# Reading a nanobody's grip on an ASCH domain, one variant at a time

The binder in this story sits against a patch of mixed character. Exposed strands run across the middle, the end of a helix borders them, and loops fill in the edges. Greasy side chains lie close to polar ones, and stretches of backbone are open to hydrogen bonding. The target is an ASCH domain-containing protein from the gut bacterium Ruminococcus bromii, and the binder is a nanobody, a single antibody domain that reaches its target mainly through three loops, CDR1, CDR2 and CDR3.

Everything here is computed, not measured: a structure prediction model supplied the poses, and its scoring of the interface, not a lab assay, decided how each variant fared.

Target sequence: MNNILISIKPQWCNLILNGRKTLEIRKSKPNLTTPFRCYIYCSEKNAQNPHHILEIHNSDGKIIKANGKVIGEFICDYIKEYRTELYESDGEYYENIREVWQSEDDSSEEEYRIIVSNDNGNLNHNEILQKSCLSLDELKKYVGLGDSHFFSWHISDFKLYDKPISIEKAPQTWCYCAKIKGEQNESDKKRSQ

Starting binder sequence: EVQLVESGGGQVETGGSLRLSCQASGSTFSDYPMAWFRQRPGKEREFVATIYLLGVTITYGSSVKGRFTISRDNAKSTVYLQMNSLKPEDTAVYYCYAWKSGSSSWGQGTQVTVSS

Modelled complex:
């Protein structure tokens, strides 16, 4: 199995399909070399509001509810790694998020840069918050305080399916899967041999 | 509620091209996914293309894929349909359509006639 099936809540699915969200934040990553395909399962529960419904406009001109179905796919073309730091200095409490990567010159050495800080240096220019469509509070609540470890999965080449696909078993977070066949237009099926 | 007005219809020969425009007013255009539909003589209205808010997600009907291109200009509150390699079976009234939870709107339609 060399694909991922990932569960995403309706409000985040809407931001993906509208082109606003291009980073998905997860506490783990698959053991796969990028690029790899991700199928999006739109979960039936909304953490913010149980009334959030993902609606799409199908090829018949009807609005359909896509909750509880595989709505489309994207290519994850890169993953970035992050760590939170919690430390005390001179009686002050600090919390940072840093991006980490392996040094090009020495694979045993890590390099990093600070991308989010809760001192007064945290500005609205932070790419991870803008592209994930998370507030700082939402990100911190998800990843936790202290020495936490998380990843951003980059969303590229998103395709919305005309007919969302029903599946028997959805993952709680994500799982490996075989290729999922998308439904074709019935007229196209008739025209092909 | 958004109001939609199509323009750019007309008569064109087979193999020709035409560009339709749909001007939106009365609401925040950038919040609406937009679509084109058409109604061929004696047929039900059928889907042509959809474009979502930032133009990243686009879907085409199978009969027009590869020949038609949908686009949008949010600053001008306008959605476009570039129609190339036109065929007589593309003869129809073309409708602009916008939807948003709790609201949807159709334009009045613009006639496209493709002659042999």
């Amino acid at each position: 199995m060399n694909n991922i099936l990932i569960s995403i809540k309706p409000q985040w699915c809407n931001l993906i399909l509208n082109g606003r969200k291009t980073l998905e934040i997860r506490k783990s990553k698959p053991n796969l070399t990028t690029p790899f395909r991700c199928y999006i399962y739109c979960s039936e529960k909304n953490a913010q509001n149980p009334h959030h419904i993902l609606e799409i406009h199908n090829s018949d001109g009807k609005i359909i509810k896509a909750n509880g179905k595989v709505i489309g796919e994207f290519i994850c073309d890169y993953i970035k790694e992050y760590r939170t730091e919690l430390y005390e200095s001179d009686g002050e409490y600090y919390e940072n998020i840093r991006e980490v990567w392996q040094s090009e010159d020495d694979s045993s050495e890590e390099e990093y840069r600070i991308i989010v800080s809760n001192d007064n240096g945290n500005l609205n220019h932070n790419e991870i918050l803008q592209k994930s469509c998370l507030s700082l509070d939402e990100l911190k609540k998800y990843v936790g305080l202290g020495d936490s470890h998380f990843f951003s999965w980059h969303i590229s080449d998103f395709k919305l399916y005309d007919k969302p696909i029903s599946i028997e078993k959805a993952p709680q977070t994500w799982c490996y899967c075989a290729k999922i066949k998308g439904e074709q237009n019935e007229s196209d099926k008739k025209r092909s041999q | 509620e958004v109001q939609l007005v199509e323009s750019g219809g007309g008569q064109v020969e087979t193999g020709g091209s035409l560009r339709l425009s749909c001007q939106a007013s009365g609401s925040t255009f950038s919040d609406y996914p937009m679509a084109w539909f058409r109604q061929r003589p004696g047929k039900e209205r059928e889907f042509v293309a959809t474009i979502y808010l930032l133009g990243v997600t686009i879907t085409y009907g199978s009969s027009v894929k590869g020949r038609f291109t949908i686009s949008r200009d949010n600053a001008k509150s306008t959605v476009y349909l570039q129609m190339n390699s036109l065929k007589p079976e593309d003869t129809a009234v073309y409708y602009c359509y916008a939807w948003k939870s709790g609201s949807s709107s159709w334009g009045q339609g613009t006639q496209v006639t493709v002659s042999s």

Residues are numbered sequentially along each chain, not by an antibody scheme. In the starting pose, the binder's CDR2 lay along the target's Leu17, Asn18, Gly19, Arg20 and Leu160. Its CDR3 placed Tyr97 and Trp99 against the target's His57, with Trp99 also touching Ile63. Phe47, from the binder's framework, rested on the target's Ser59. Each variant below was built on the working design, meaning the best one so far.

## 1. Thr59Glu

Thr59Glu, at the end of CDR2, is worth a look, because it was predicted to impair binding to the target. The working design stayed as it was. Thr59 had made only slight contact with the target's Leu160, and the model could not place Glu59 with confidence. A likely reason is that a negative charge gains little beside a nonpolar leucine.

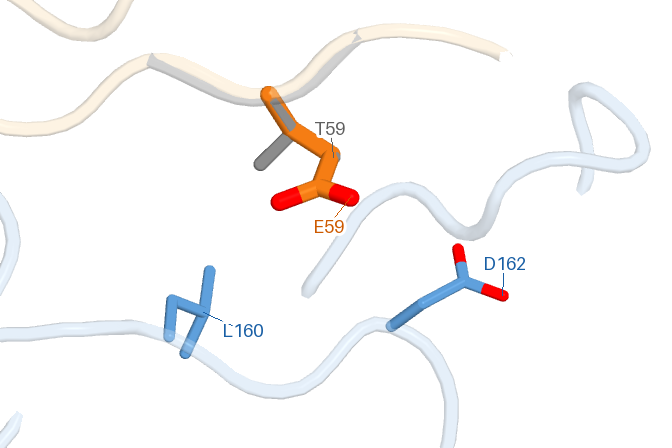
Thr59Glu laid onto the earlier design's pose, with the old side chain in gray, the new one in orange and the target's Leu160 and Asp162 in blue. The close-ups each come from a single predicted structure, whose polar contacts are dashed; a bond that most other predictions lack is treated as absent in the text.

## 2. Trp99Tyr

The modelled interaction between the target and the Trp99Tyr variant suffered, so this CDR3 change was not carried forward. Trp99 had lain against the target's His57 and Ile63. Tyrosine is also aromatic, but it is smaller, and it may have covered those two residues less well. That is only an inference, since no reliable position emerged for Tyr99.

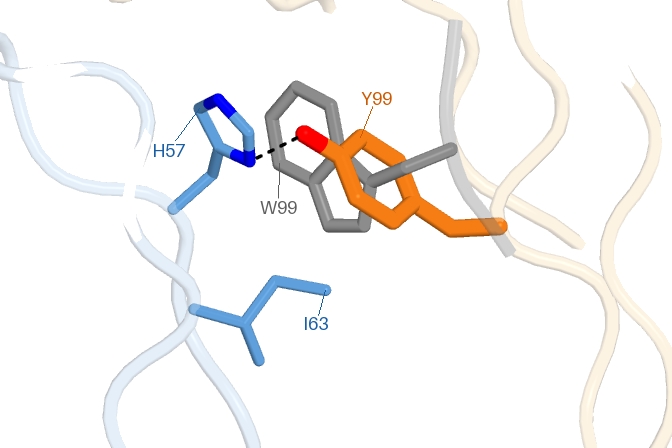
Trp99Tyr beside the target's His57 and Ile63.

## 3. Thr57Tyr and Trp99Gln

The predicted affinity conferred by Thr57Tyr together with Trp99Gln trailed that of the working design, which was kept. In CDR2, the side chain of Thr57 had hydrogen bonded to the backbone of the target's Leu17 while touching Leu17 and Leu160. In CDR3, Trp99 had covered His57 and Ile63. Neither replacement settled into a trustworthy pose. Glutamine lacks tryptophan's broad aromatic surface, which may have counted against it, but the pair cannot be separated.

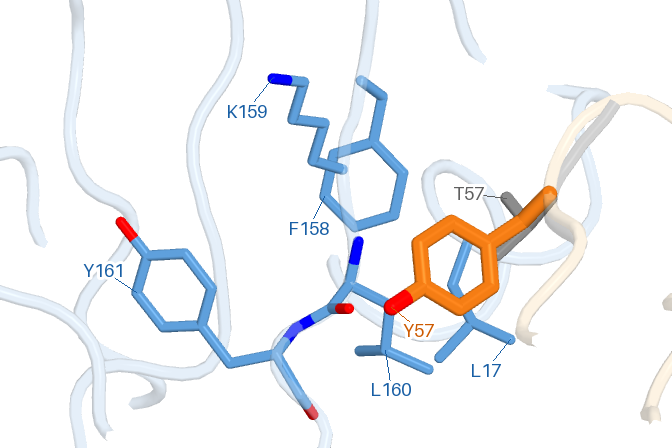
Thr57Tyr laid onto the earlier design's pose, near the target's Leu17, Phe158, Lys159, Leu160 and Tyr161.

## 4. Ser30Ile and Leu53Gly

The variant with Ser30Ile in CDR1 and Leu53Gly in CDR2 was predicted to gain affinity for the target, and it became the new working design. Ser30 had made slight contact with the target's Arg20, while Ile30 made no lasting contact at all. Leu53 had rested its side chain on the target's Asn18. Gly53 has no side chain to offer, but its backbone hydrogen bonded to Asn18. That bond may suit a polar asparagine better than a greasy leucine did, although the two changes arrived together and their shares are unknown.

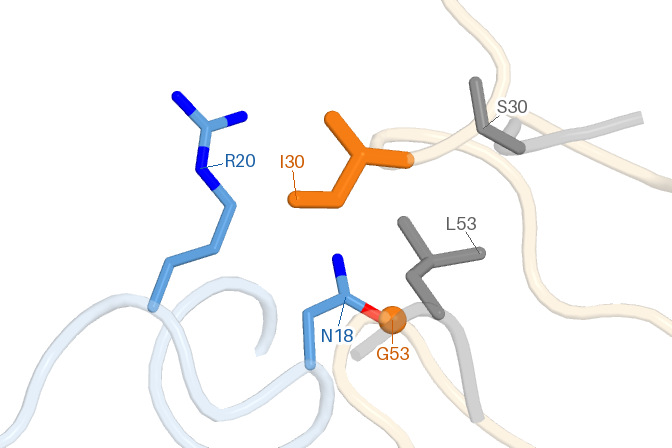
Leu53Gly and Ser30Ile near the target's Asn18 and Arg20.

## 5. Thr50Ile

With Thr50Ile made at the start of CDR2, binding to the target was predicted to be improved, and the change was carried forward. Thr50 had only grazed the target's His57, whereas Ile50 rested firmly against it. The binder's Trp99 also regained contact with the target's Ile63. Isoleucine's larger nonpolar side chain probably filled the space beside His57 better than threonine. Only one residue changed here, so the gain belongs to it.

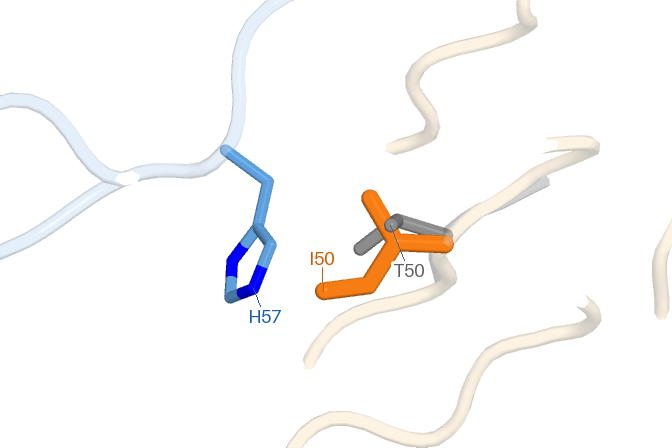
Thr50Ile against the target's His57.

## 6. Tyr52His and Val56Gln

The pairing of Tyr52His and Val56Gln, both in CDR2, is worth a look, because it was predicted to impair binding to the target severely. The working design did not change. Tyr52 had touched the target's Leu17 and hydrogen bonded through its side chain to the backbone of His57. His52 kept the first contact but lost the bond. Val56 had rested on the target's Gly19, and Gln56 made only slight contact there and with Asn18. Thr57, next door in the binder, also lost its contact with Leu17. The missing hydrogen bond is a plausible cause, but the pair leaves the blame shared.

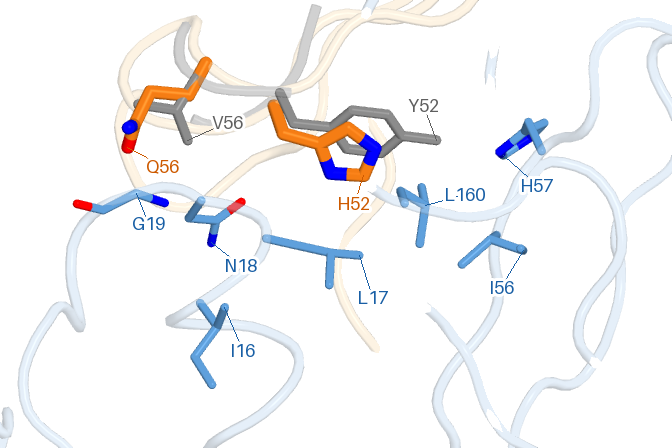
Tyr52His and Val56Gln near the target's Ile16, Leu17, Asn18, Gly19, Ile56, His57 and Leu160.

## 7. Trp99Arg and Ser104Thr

The predicted interaction between the target and the variant carrying Trp99Arg and Ser104Thr, both in CDR3, benefited, and this became the working design. Trp99 had covered the target's His57 and Ile63. Arg99 stayed against Ile63 and formed a salt bridge with the target's Glu55, while the binder's Tyr97 gained a hydrogen bond to His57. Residue 104 had no steady contact with the target before or after. The attraction between a positive arginine and a negative glutamate is the likeliest source of the gain, though this pair alone could not prove it.

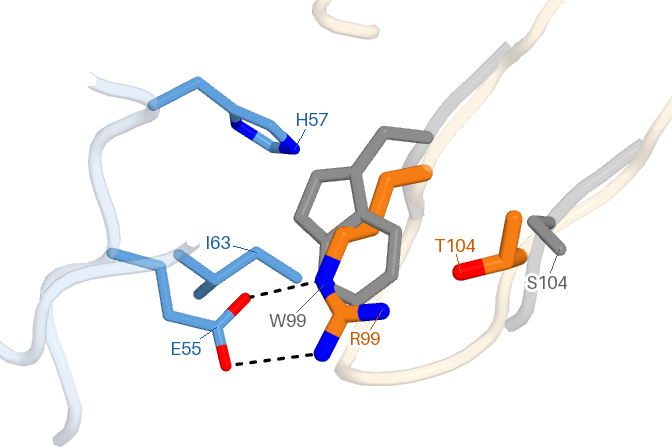
Trp99Arg and Ser104Thr, with the target's Glu55, His57 and Ile63.

## 8. Val56Thr and Ser101Val

The affinity expected from Val56Thr in CDR2 plus Ser101Val in CDR3 exceeded that of the working design, so both were carried forward. Val56 had rested on the target's Gly19, and Thr56 only skimmed Leu17, Asn18 and Gly19. Ser101 had done little more than graze the target's His51, while Val101 settled against Pro50, Ile53 and Glu55. A nonpolar valine is a natural partner for proline and isoleucine, which may explain the gain, but the two changes were not tested apart.

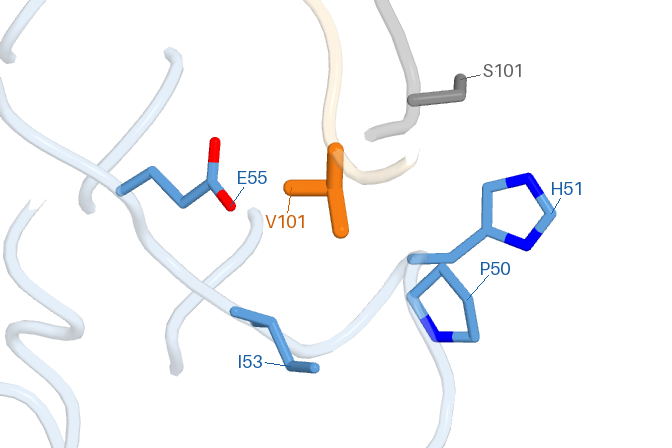
Ser101Val near the target's Pro50, His51, Ile53 and Glu55.

## 9. Gly53Pro and Arg99Trp

The variant with Gly53Pro in CDR2 and Arg99Trp in CDR3 was predicted to lose much of its affinity for the target, and the working design was kept. Gly53 had given a backbone hydrogen bond to the target's Asn18, and Pro53 merely touched that residue. Trp99 still lay over Glu55, His57 and Ile63, but without the salt bridge to Glu55. Elsewhere on the binder, Tyr52 let go of the target's Leu160, and Val101 let go of Pro50 and Ile53. Proline's backbone nitrogen carries no hydrogen to donate, which may have mattered at position 53, but either change could have caused the drop.

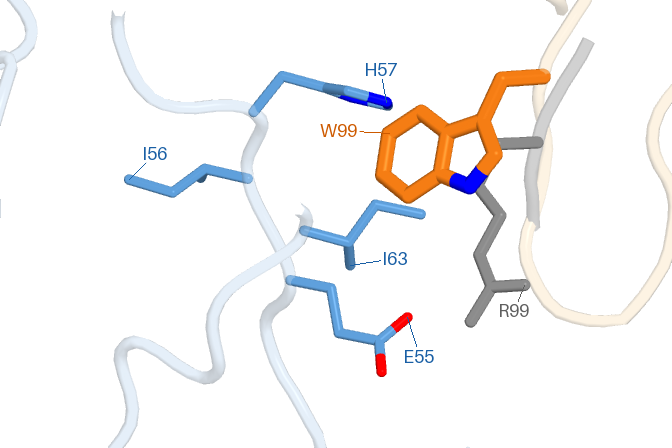
Arg99Trp near the target's Glu55, Ile56, His57 and Ile63.

## 10. Arg99Trp

With Arg99Trp made alone, binding to the target was predicted to be badly compromised, and Arg99 stayed. Trp99 rested on the target's Glu55 and His57, but it gave up the salt bridge with Glu55 and the contact with Ile63. The loss of a positive charge facing a negative one is the likely reason. As a single change, it showed that arginine was much preferred to tryptophan in this version of the binder.

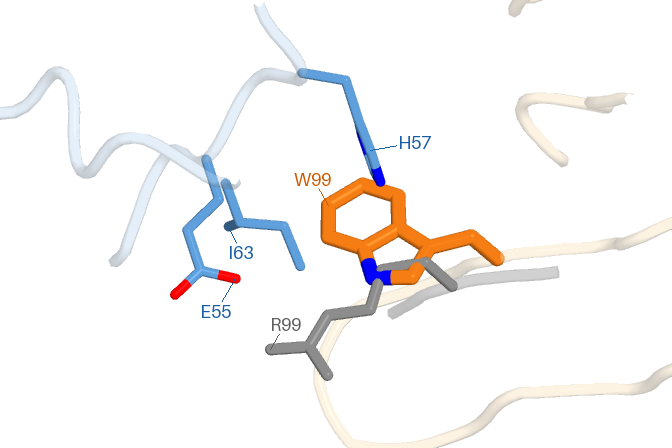
Arg99Trp near the target's Glu55, His57 and Ile63.

## 11. Asp31Ser and Thr57Asn

Asp31Ser in CDR1 combined with Thr57Asn in CDR2 is worth a look, because the pair was predicted to impair binding to the target by a wide margin. Neither change was kept. Asp31 had formed a salt bridge with the target's Arg20, and Ser31 only brushed Arg20 and Asn18. Asn57 kept the side-chain hydrogen bond to the backbone of Leu17, but its other contact moved from Leu160 to Phe158. Serine has no charge with which to hold an arginine, so the lost salt bridge is a reasonable suspect, though not an isolated one.

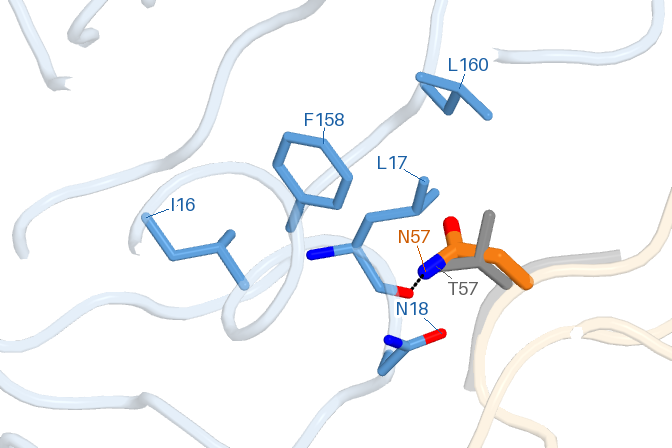
Thr57Asn near the target's Ile16, Leu17, Asn18, Phe158 and Leu160.

## 12. Thr57Asn and Arg99Ile

The modelled interaction between the target and the variant with Thr57Asn in CDR2 and Arg99Ile in CDR3 suffered heavily, leaving the working design in place. Thr57 had bonded to the backbone of the target's Leu17, and Arg99 had paired with Glu55. Neither new residue could be placed with confidence, so there are no new contacts to read. Isoleucine carries no charge and cannot replace the salt bridge, which probably accounts for part of the loss.

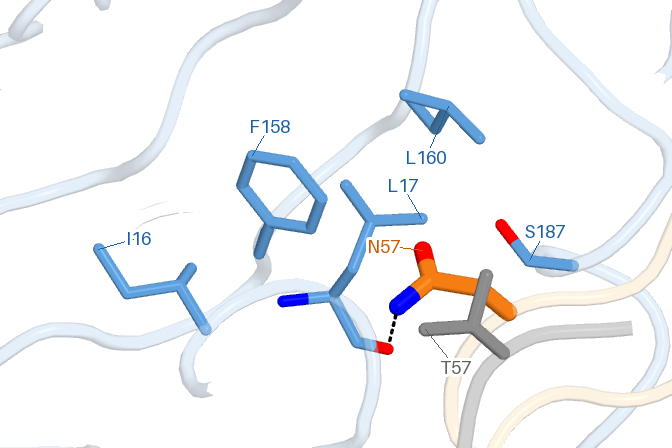
Thr57Asn near the target's Ile16, Leu17, Phe158, Leu160 and Ser187.

## 13. Tyr52Ile and Gly53Asp

The predicted affinity of the variant with Tyr52Ile and Gly53Asp, neighbors in CDR2, trailed far behind that of the working design, which was retained. Tyr52 had touched the target's Leu17 and Leu160 and hydrogen bonded to the backbone of His57. Gly53 had used its own backbone to bond to Asn18. The model gave no dependable pose for either replacement. Isoleucine's side chain cannot form a hydrogen bond, which may have hurt, but this pair does not show which change did more harm.

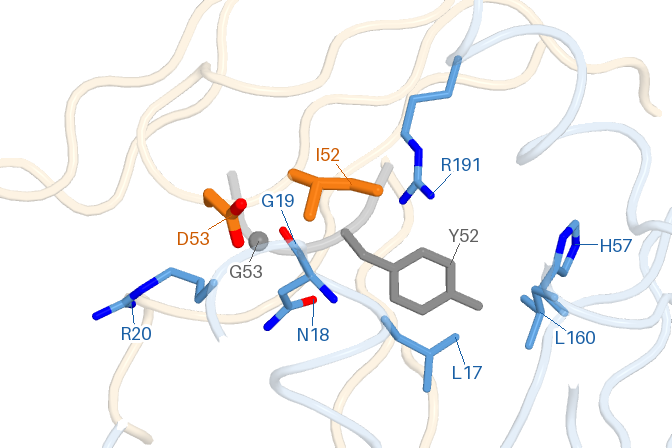
Tyr52Ile and Gly53Asp near the target's Leu17, Asn18, Gly19, Arg20, His57, Leu160 and Arg191.

## 14. Gly53Asp

The Gly53Asp variant, now tested alone, was predicted to lose a great deal of affinity for the target, so Gly53 remained. On paper, the new contacts looked generous: Asp53 hydrogen bonded to the target's Asn18 and formed a salt bridge with Arg20, and the binder's Ile30 gained a backbone hydrogen bond to Arg20. Against that, glycine's backbone bond to Asn18 was replaced, and Tyr97 lost its packing against His57. These contacts do not explain so large a drop. The lesson is that an added salt bridge is no guarantee of a better predicted interface.

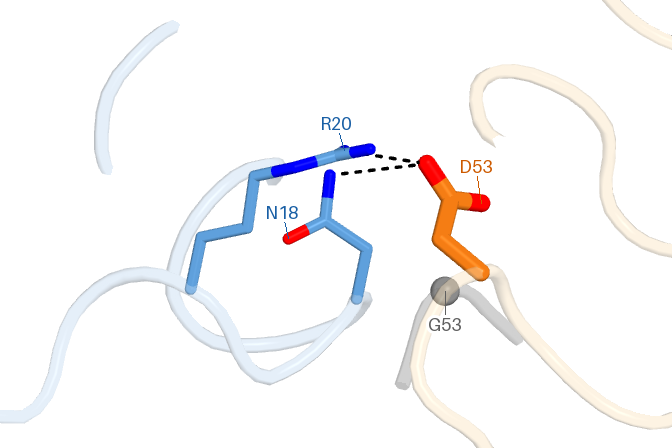
Gly53Asp near the target's Asn18 and Arg20.

## 15. Arg99Trp and Val101Pro

With Arg99Trp and Val101Pro made together in CDR3, binding to the target was predicted to be strongly compromised, and neither was adopted. Trp99 touched the target's Glu55 and His57 but had no salt bridge. Pro101 kept no steady contact, where Val101 had rested on Pro50, Ile53 and Glu55. Tyr97 also came away from His57. Since Arg99Trp alone had already caused a large drop, losing the charge pair probably mattered here too, and the share due to Val101Pro stayed unclear.

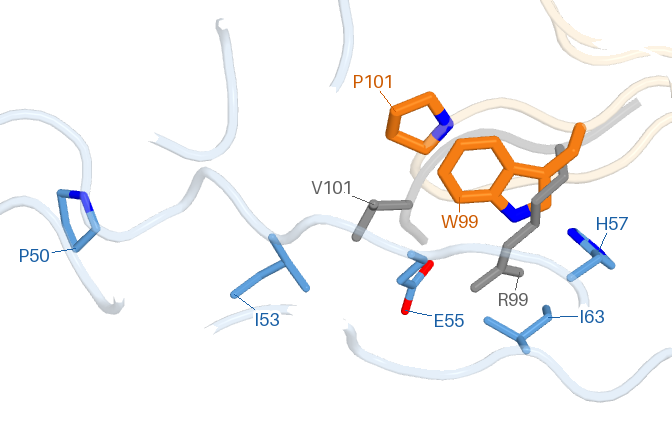
Arg99Trp and Val101Pro near the target's Pro50, Ile53, Glu55, His57 and Ile63.

## 16. Ile50Tyr and Arg99Lys

Ile50Tyr in CDR2 with Arg99Lys in CDR3 is worth a look, because the pair was predicted to impair binding to the target greatly. The working design was unchanged. Tyr50 still lay against the target's His57, and Lys99 still formed the salt bridge with Glu55, but it lost arginine's contacts with His57 and Ile63. The binder's Tyr97 lost its hydrogen bond to His57, and Phe47 lost contact with Asp60. Charge alone was evidently not enough to preserve this interface, although the pair does not show which change did the damage.

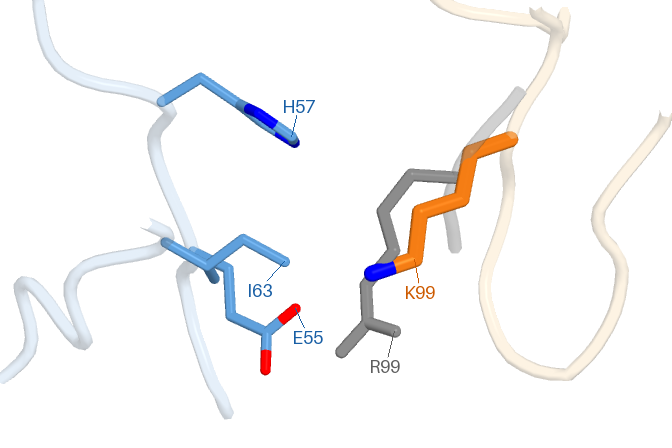
Arg99Lys near the target's Glu55, His57 and Ile63.

## 17. Gly53Ala and Gly55Ala

The predicted interaction between the target and the variant with Gly53Ala and Gly55Ala, both in CDR2, suffered badly, and both glycines stayed. Ala53 kept the backbone hydrogen bond to the target's Asn18 and even added side-chain contact with it. Gly55 had barely met Asn18, and Ala55 had no steady contact. Farther off, Phe47 lost the target's Asp60 and Arg99 lost His57. The local contacts do not account for the size of the drop. Perhaps even small added side chains were unwelcome in this stretch.

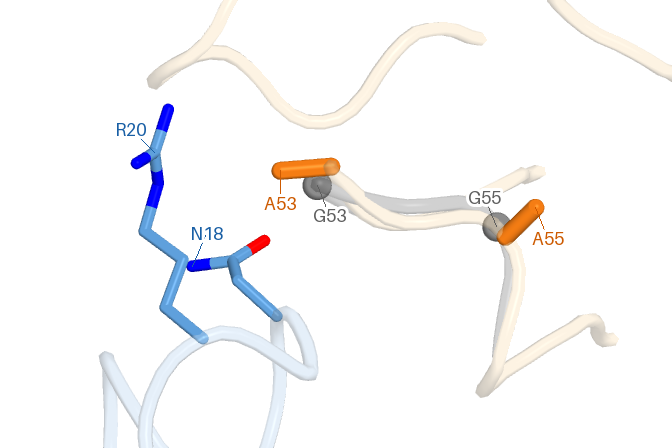
Gly53Ala and Gly55Ala near the target's Asn18 and Arg20.

## 18. Val101Pro

The affinity predicted for Val101Pro, this time a single change in CDR3, trailed that of the working design, so Val101 was kept. The drop was clear but not among the largest. Pro101 still touched the target's Pro50 but lost Ile53 and Glu55, both of which Val101 had reached. That reduced contact is the likely reason.

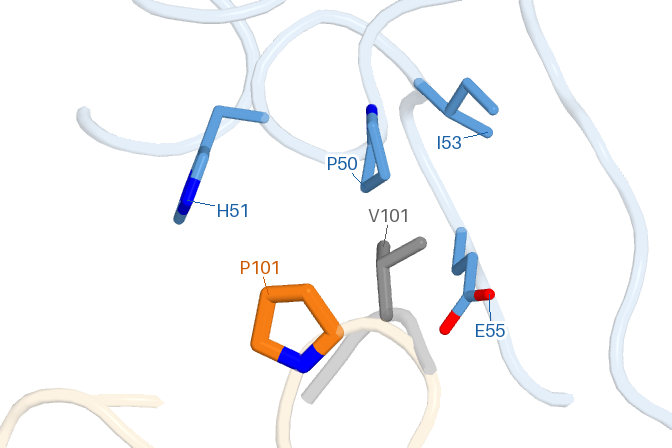
Val101Pro near the target's Pro50, His51, Ile53 and Glu55.

## The final design

The best design was therefore the one reached with Val56Thr and Ser101Val. It also carries Ser30Ile, Leu53Gly, Thr50Ile, Trp99Arg and Ser104Thr, and its predicted binding is far better than that of the starting nanobody.

Final binder sequence: EVQLVESGGGQVETGGSLRLSCQASGSTFIDYPMAWFRQRPGKEREFVAIIYGLGTTITYGSSVKGRFTISRDNAKSTVYLQMNSLKPEDTAVYYCYARKVGSTSWGQGTQVTVSS

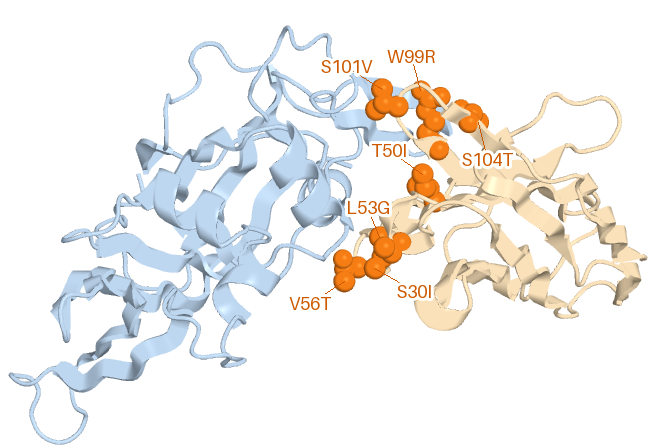
The whole final complex, with the target in pale blue, the binder in pale orange and the side chains that differ from the start shown as orange spheres.

## What this target wants from a binder

The predictions favor a long, positively charged side chain at binder position 99, where arginine can pair with the target's Glu55 while lying against His57 and Ile63. Tryptophan alone was much worse there. Lysine and isoleucine also fell short, though each was tested with a second change.

At position 50, they favor a nonpolar side chain against His57, with isoleucine beating threonine in a direct comparison. At 101, valine suits the surface formed by Pro50, Ile53 and Glu55, and proline is best avoided.

Position 53 favors glycine, whose backbone bonds to Asn18. Aspartate alone was heavily penalized, and alanine and proline fared badly in pairs. Tyr52 and Thr57 appear worth keeping for their side-chain hydrogen bonds to the target's backbone, as does Asp31 for its salt bridge with Arg20, but their replacements were never isolated in a way that settles the matter. A negative charge at position 59 is also disfavored.

The contributions of Ile30, Thr56 and Thr104 remain open, since each arrived with a partner and makes little or no steady contact. The broader advice is to match charge and greasiness to the residue opposite, and to judge a change by the whole interface, not by one attractive new bond.